Student: The target is a bacterial ester cyclase: MESENEHDFDTTLATFSHPRYELIATGQVHDGEAAVREYFRASRSSFPDQRNELISLRHADDAVIVELWLLGTHLGRLGALEPTGRAFRTRMMAFFIFDDDGIVCERVYFNPGDILRQISV

The starting nanobody, numbered sequentially along its chain, is: EVQLVESGGGVVQPGRSLRLSCAASGFPIELKNMHWVRQAPGKGLEWIGNIFLGGITNYNPSLKSLVTISRDDSTNTLYLQMNSLRAEDTAIYYCARGDILTAALARNPGFFDYWGKGTLVTVSS

The two are predicted to dock like this:
């Protein structure tokens, strides 16, 4: 039987690049695969149905720039905030910056206050 | 409604080339982060590469010289071209769909939301 850790598939892939995820509005930076993975795991825990709808795409020499709607429902704990069951829909812009080895930085712009207002009272 | 169906697998001799296809339905393939992944017998999953928004491709460095990923937006089909096949390339080959916002983890299959059933490639003389 193959390992039951197939849901944790990254253990066999070896590190290929040093990913970096920047949330500009909060000043948060998640640097390196472990930090970025933990950020997205925690985010999916708080908003398990998190998804996006693409609005537009632009190209630059070494980047792709997208505008999108970010959507989710507050179904898991978010810091001290217990799940409220309320949905959010907020505008986001993301830069995907590349080098020869792939994406080296994902830089996102959105209003976290807009999300908090929508999922709160 | 989202489906990914791989095809083109089979038995092939070492040194030959093979092109795999992944027919996507339920979404425009050019608007997602699309991946090829393989699993050799008794091994874990190995990321082959992806094609991201704007047609930008990234590859596992150990496979970069042997593979090419492309897509045809008009037929909504993802392709994997493999050259100079070796016995160690025997595997089940999957196409998978990733979210654009987890692109920094393009090599982490735990963040793929849809997978095909896979197509078996056997490299045998």
């Amino acid at each position: 039987m193959e390992s039951e850790n197939e849901h944790d598939f990254d253990t066999t892939l070896a590190t290929f690049s040093h990913p970096r995820y920047e949330l500009i509005a909060t000043g948060q930076v998640h640097d390196g695969e472990a930090a970025v993975r933990e950020y997205f795991r925690a985010s999916r825990s708080s908003f398990p149905d998190q998804r996006n709808e693409l609005i537009s795409l632009r190209h630059a020499d070494d980047a792709v720039i997208v505008e999108l709607w970010l959507l989710g429902t507050h179904l898991g704990r978010l810091g001290a905030l217990e799940p409220t069951g309320r949905a959010f829909r907020t505008r986001m812009m993301a830069f995907f910056i590349f080098d020869d080895d792939g994406i080296v930085c994902e830089r996102v712009y959105f209003n976290p206050g807009d999300i908090l207002r929508q999922i709160s009272v | 409604e989202v489906q990914l169906v791989e095809s083109g697998g089979g038995v092939v001799q070492p040194g030959r080339s093979l092109r795999l296809s992944c027919a996507a339905s339920g979404f425009p393939i050019e608007l997602k982060n699309m991946h090829w992944v393989r699993q050799a017998p008794g091994k874990g999953l190995e990321w082959i590469g992806n094609i991201f928004l704007g047609g930008i491709t990234n590859y596992n460095p150990s496979l970069k010289s042997l593979v090419t990923i492309s897509r045809d937006d008009s037929t909504n089909t993802l392709y994997l071209q493999m050259n100079s096949l070796r016995a160690e390339d025997t595997a089940i080959y999957y196409c998978a769909r990733g979210d654009i916002l987890t692109a920094a983890l393009a090599r982490n299959p735990g963040f793929f939301d849809y997978w095909g059933k896979g197509t078996l490639v056997t490299v045998s003389s």

Tutor: Every structure here is a model, and every verdict on binding is a prediction drawn from it rather than a measurement.

Student: What happens with threonine in place of the binder's Gly54?

Tutor: This CDR2 glycine grazes target Leu57 and His59. Computed binding goes down, and no reliable pose emerges. There may be little room for a side chain here.

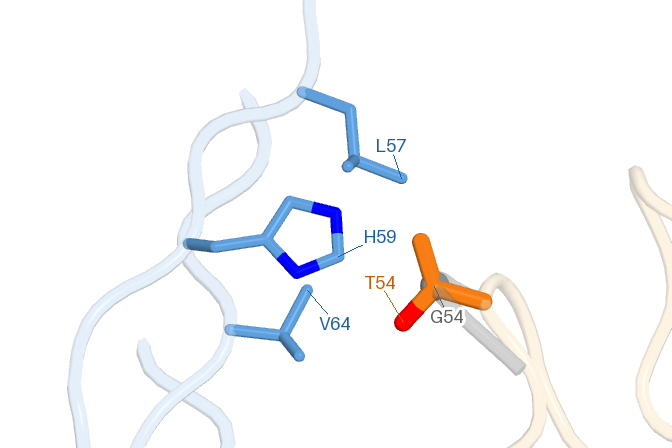
Threonine in place of Gly54 near target Leu57 and His59, with the old residue gray, the new one orange and the target blue. In every panel, a dashed line is a polar contact in that particular model; the discussion ignores those that don't recur across predictions.

Student: And serine in place of Gly98 with glycine in place of Arg107, both in CDR3?

Tutor: Gly98 has no lasting contact, while Arg107 rests on target Phe16 and hydrogen-bonds to the target backbone at Phe16 and Asp101. Computed binding falls, and the pose is uncertain. Losing the arginine's contacts is a plausible cause, though neither mutation is isolated.

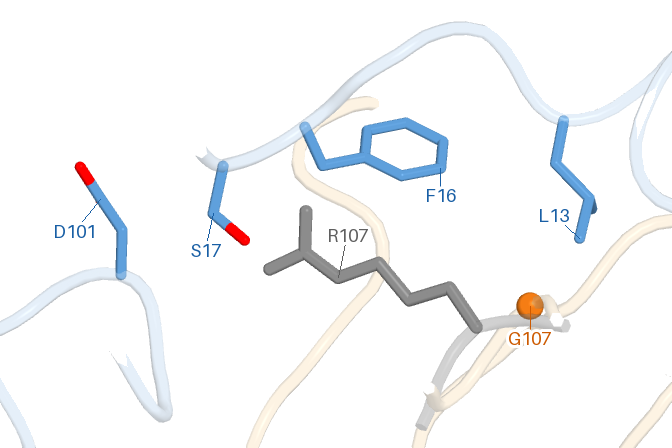
Glycine in place of Arg107, overlaid on the incumbent's pose, near target Phe16 and Asp101.

Student: What about tyrosine in place of Phe52 and leucine in place of Ile100?

Tutor: Phe52, in CDR2, lies against target Val64, Phe96 and Phe98; Ile100, in CDR3, meets target Asn52 and Leu68. Computed binding goes down, with no dependable pose. A hydroxyl may suit that greasy patch poorly, or leucine's branching may fit less well.

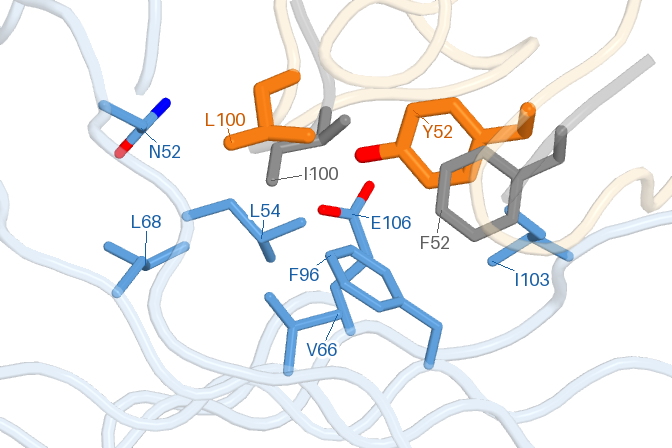
Tyrosine in place of Phe52 and leucine in place of Ile100, with target Asn52, Leu68 and Phe96.

Student: Lysine in place of Leu105?

Tutor: This CDR3 leucine nestles against target Val36, Arg37 and Phe40 on a helix. Computed binding drops sharply. The new contacts are unresolved, but lysine probably brings positive charge into a largely nonpolar site beside an arginine.

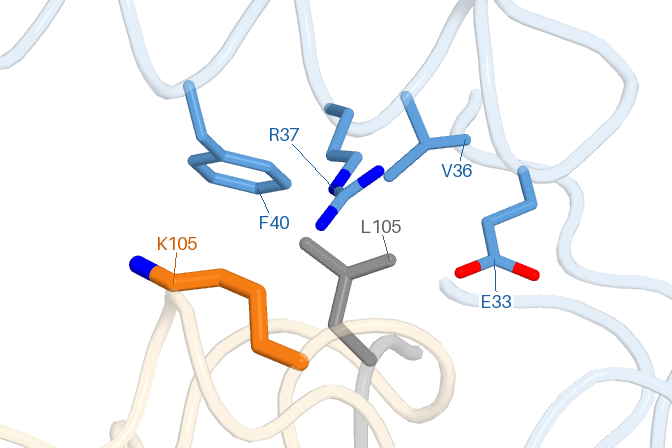
Lysine in place of Leu105, with target Val36, Arg37 and Phe40.

Student: How does a candidate with leucine in place of Phe52 and glutamine in place of Asn108 fare?

Tutor: Phe52 covers the greasy patch on the target's strands, while Asn108, in CDR3, only brushes target Leu13, Glu33 and Arg37. Down goes computed binding, leaving no clear pose. The missing aromatic ring is the likelier cause.

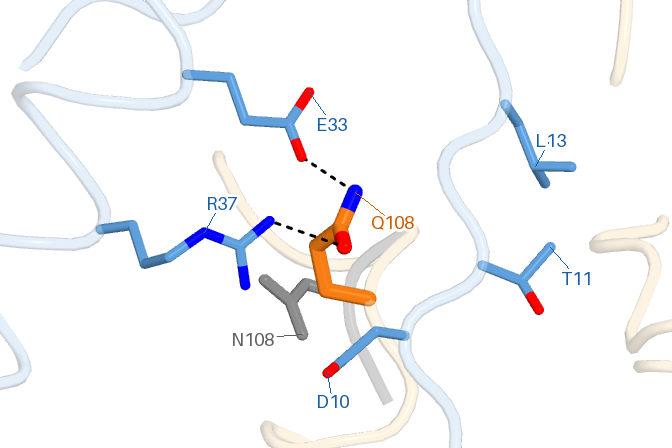
Glutamine in place of Asn108, with target Leu13, Glu33 and Arg37.

Student: Tyrosine in place of Leu101?

Tutor: Leu101, in CDR3, sits against target Asn52, Leu68 and Met92. Computed binding goes far down, and the binder cannot be placed reliably. A rigid aromatic ring may be too bulky for this spot.

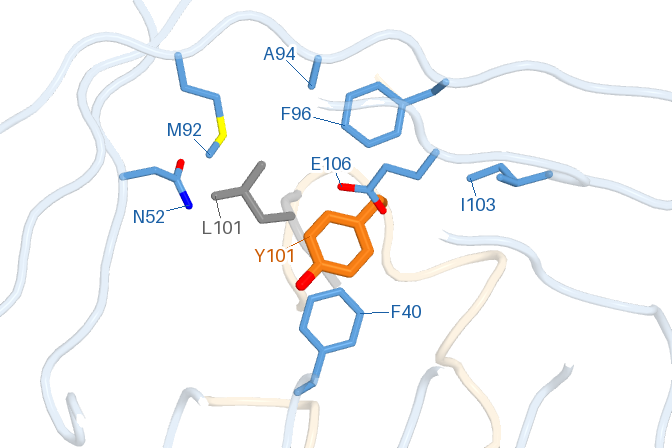
Tyrosine in place of Leu101, overlaid on the incumbent's pose, with target Asn52, Met92 and Phe96.

Student: What about valine in place of Thr102 and lysine in place of Asn108?

Tutor: Thr102, in CDR3, leans on target Phe40, and Asn108 lies near target Arg37. Computed binding declines, without a trustworthy pose. The lost hydroxyl or repulsion between lysine and that arginine could be responsible.

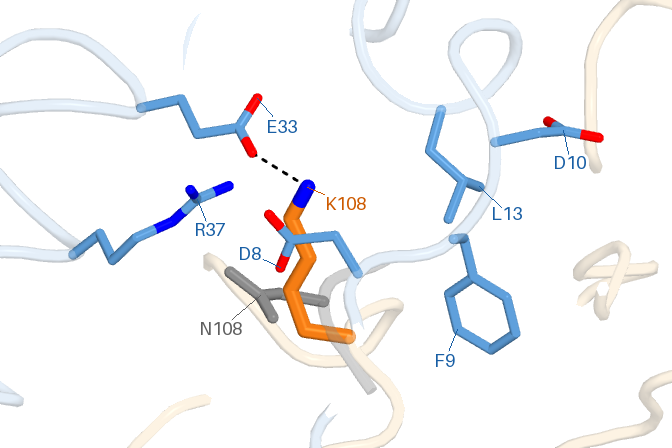
Lysine in place of Asn108, with target Leu13, Glu33 and Arg37.

Student: Phenylalanine in place of Leu105, plus lysine in place of Arg107?

Tutor: Leu105 contacts the helix, and Arg107 holds the target's backbone. This candidate's computed binding goes down, and its contacts are uncertain. Perhaps the ring crowds the helix, or lysine cannot reproduce arginine's hydrogen bonds and flat packing surface.

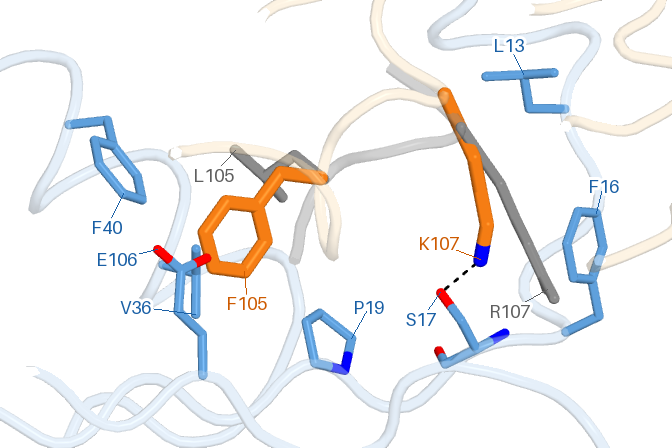
Phenylalanine in place of Leu105 and lysine in place of Arg107, with target Phe16, Val36 and Phe40.

Student: Isoleucine in place of Asp99 and aspartate in place of Gly110, both in CDR3?

Tutor: Asp99 hydrogen-bonds to target Asn52, while Gly110 skims target His7, Phe9 and Arg44. Computed binding falls, with the pose unsettled. Isoleucine's side chain cannot make that bond, which may mask whatever the new aspartate does.

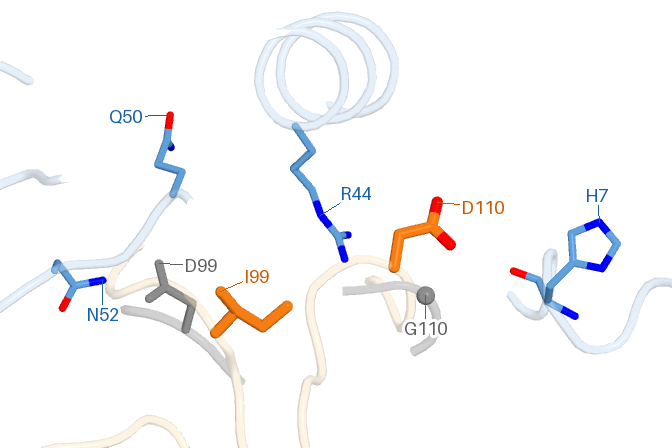
Isoleucine in place of Asp99 and aspartate in place of Gly110, overlaid on the incumbent's pose, with target Arg44 and Asn52.

Student: Arginine in place of Ala104?

Tutor: The backbone of this CDR3 alanine hydrogen-bonds to target Glu106. Computed binding goes down. No firm pose shows why, but a long side chain might push the loop out of bonding position.

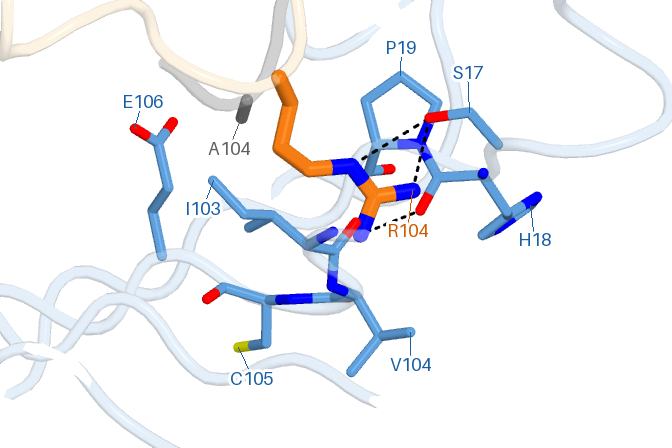
Arginine in place of Ala104, with target Pro19, Ile103 and Glu106.

Student: And lysine in place of Asn58 with glutamine in place of Asp99?

Tutor: Asn58, in CDR2, touches target Gly102, and Asp99 bonds to target Asn52. Computed binding decreases, and the geometry is unclear. Both candidates that replace Asp99 lose ground, hinting that its short acidic side chain matters, though each carries another mutation.

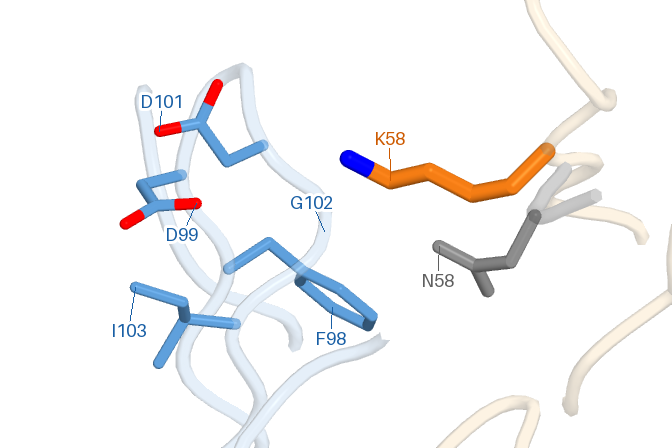
Lysine in place of Asn58, with target Asp101 and Gly102.

Student: What does leucine in place of Phe52 do alone?

Tutor: The ring contacts target Val64, Phe96 and Phe98. Without it, computed binding plunges and no convincing pose remains. Leucine is hydrophobic too, so ring size and shape probably matter. The contacts don't explain the milder loss when glutamine also replaces Asn108.

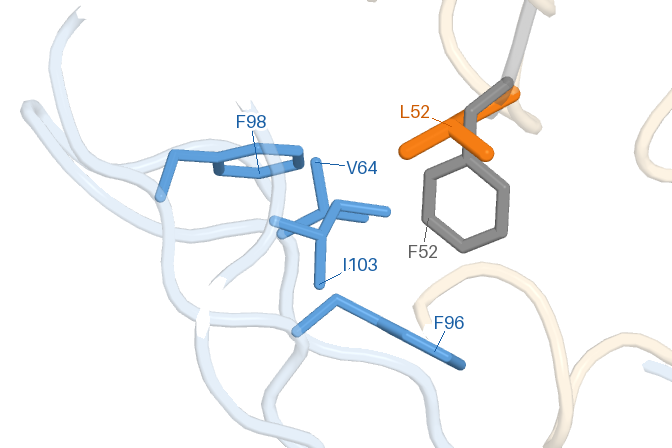
Leucine in place of Phe52, with target Val64, Phe96 and Phe98.

Student: And leucine in place of Phe52 together with serine in place of Gly54?

Tutor: Phe52 covers that same patch, with Gly54 just reaching target Leu57 and His59. Computed binding again goes far down, with an unreliable pose. Serine apparently cannot compensate for the ring.

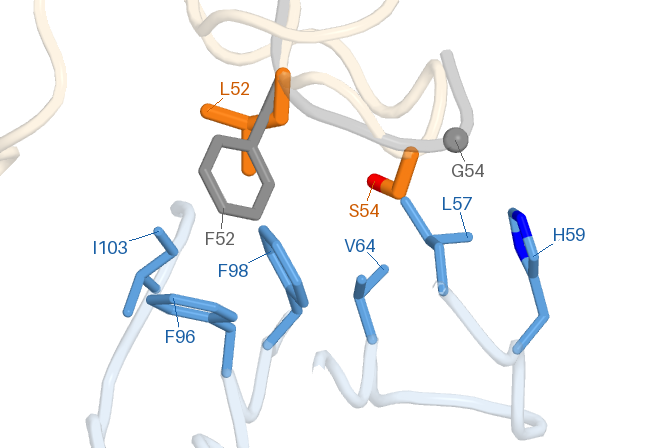
Leucine in place of Phe52 and serine in place of Gly54, overlaid on the incumbent's pose, with target Leu57, His59 and Phe96.

Student: Glutamate in place of Gly110?

Tutor: In the incumbent, still the starting design, Gly110 only grazes target His7, Phe9 and Arg44. Computed binding goes up greatly, and this candidate becomes the incumbent. Glu110 forms a salt bridge with target Arg41, the likely source of the gain. Elsewhere, binder Phe52 trades target Val64 for Ile103, binder Ala104 gains target Phe40, and binder Ile100 loses target Leu68. The earlier aspartate here may have been too short, or outweighed by the loss of Asp99.

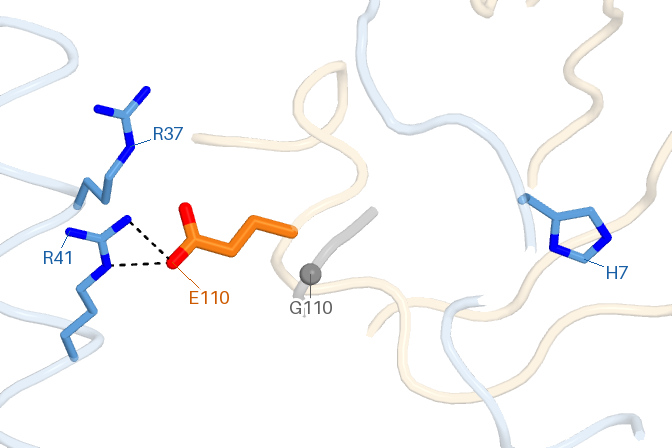
Glutamate in place of Gly110, with target His7, Arg37 and Arg41.

Student: Keeping Glu110, what about serine in place of Gly98 and proline in place of Ala106?

Tutor: Neither original CDR3 residue touches the target consistently. Computed binding rises, so both mutations join the incumbent. Pro106 rests against target Ile103, while Ser98 makes no lasting contact. Glu110 now also packs against target Arg41. However, binder Phe52 leaves target Ile103, binder Asn58 leaves target Gly102, and binder Arg107 loses its bond to the backbone of target Asp101. Proline may add nonpolar contact and stiffen the loop, but its effect cannot be separated from serine's.

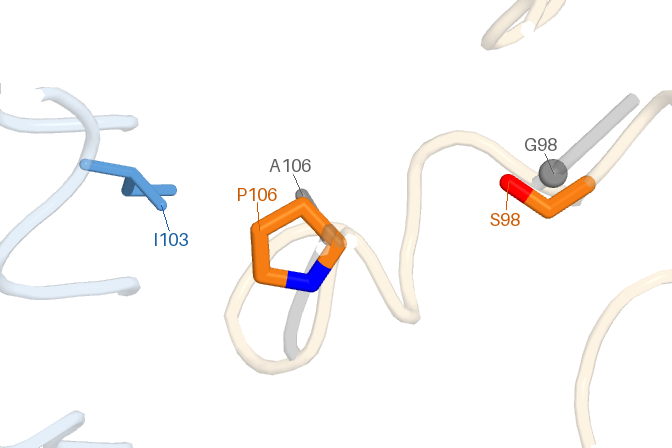
Proline in place of Ala106 and serine in place of Gly98, with target Ile103.

Student: Glutamate in place of Thr102 and phenylalanine in place of Arg107?

Tutor: Thr102 touches target Phe40, and Arg107 now lies across target Leu13 and Phe16. Computed binding goes down. Glu102 keeps target Phe40 and adds packing and a salt bridge with target Arg44, but Phe107 retains only target Leu13. Losing the Phe16 contact may outweigh the new bridge, or the glutamate may be costly to bury.

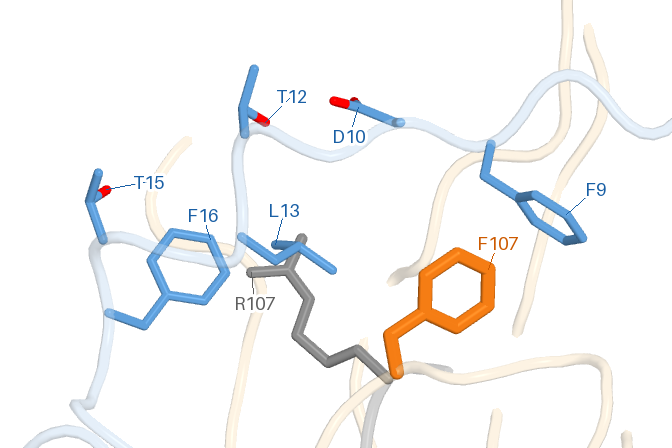
Phenylalanine in place of Arg107, with target Leu13 and Phe16.

Student: Phenylalanine in place of Leu101 and glycine in place of Arg107?

Tutor: Leu101 now contacts target Met92, and Arg107 target Leu13 and Phe16. Computed binding falls steeply. Phe101 reaches target Phe40, Asn52, Leu68, Met92, Ala94, Phe96 and Val108, while Gly107 merely brushes target Phe9.

Neighbours shift too: binder Phe52, Ala103 and Ala104 lose target Phe98, Phe96 and Phe40, respectively. In exchange, Phe52 meets target Ile103, Ile100 meets target Phe96, and Ala103's backbone bonds to target Glu106. As suspected for tyrosine, the ring may wedge the loop out of place despite its added contacts, although removing Arg107 could share the blame.

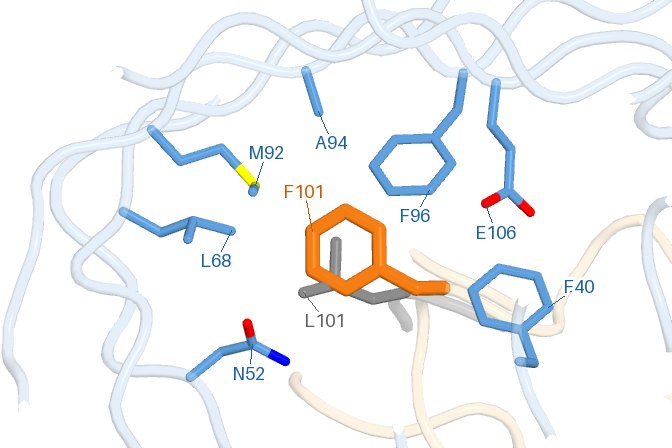
Phenylalanine in place of Leu101, with target Phe40, Met92 and Phe96.

Student: Which design is best overall?

Tutor: The incumbent carrying Ser98, Pro106 and Glu110, with a confidently modelled interface and computed binding far above the start: EVQLVESGGGVVQPGRSLRLSCAASGFPIELKNMHWVRQAPGKGLEWIGNIFLGGITNYNPSLKSLVTISRDDSTNTLYLQMNSLRAEDTAIYYCARSDILTAALPRNPEFFDYWGKGTLVTVSS

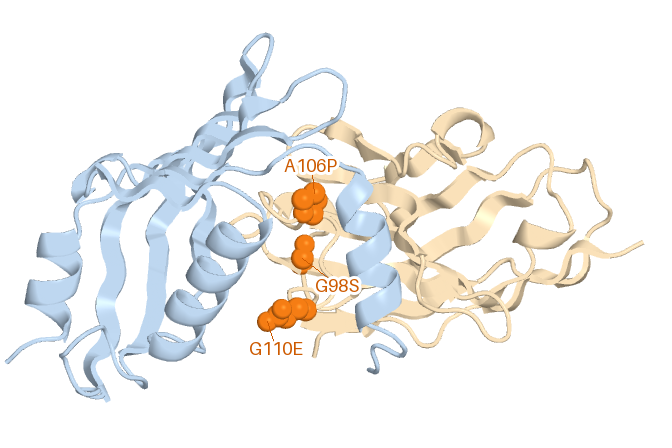
The final complex, with the target pale blue, the binder pale orange and the mutated side chains as orange spheres.

Student: What does this target want from a binder?

Tutor: The predictions favor closely fitted hydrophobic side chains: binder Phe52 against target Phe96 and Phe98, Leu101 against target Met92, and Leu105 along the helix bearing target Val36 and Phe40. They also favor acidic residues facing that helix's arginines, most clearly binder Glu110 at target Arg41, and probably Asp99, which finally pairs with target Arg44 as well as Asn52.

On the weaker evidence of paired mutations, they support Pro106 together with Ser98, and keeping Arg107 over target Leu13 and Phe16. They disfavor swapping the binder's Phe52 ring for leucine, aromatics at 101, positive charge at 105, and extra bulk at 54 or 104.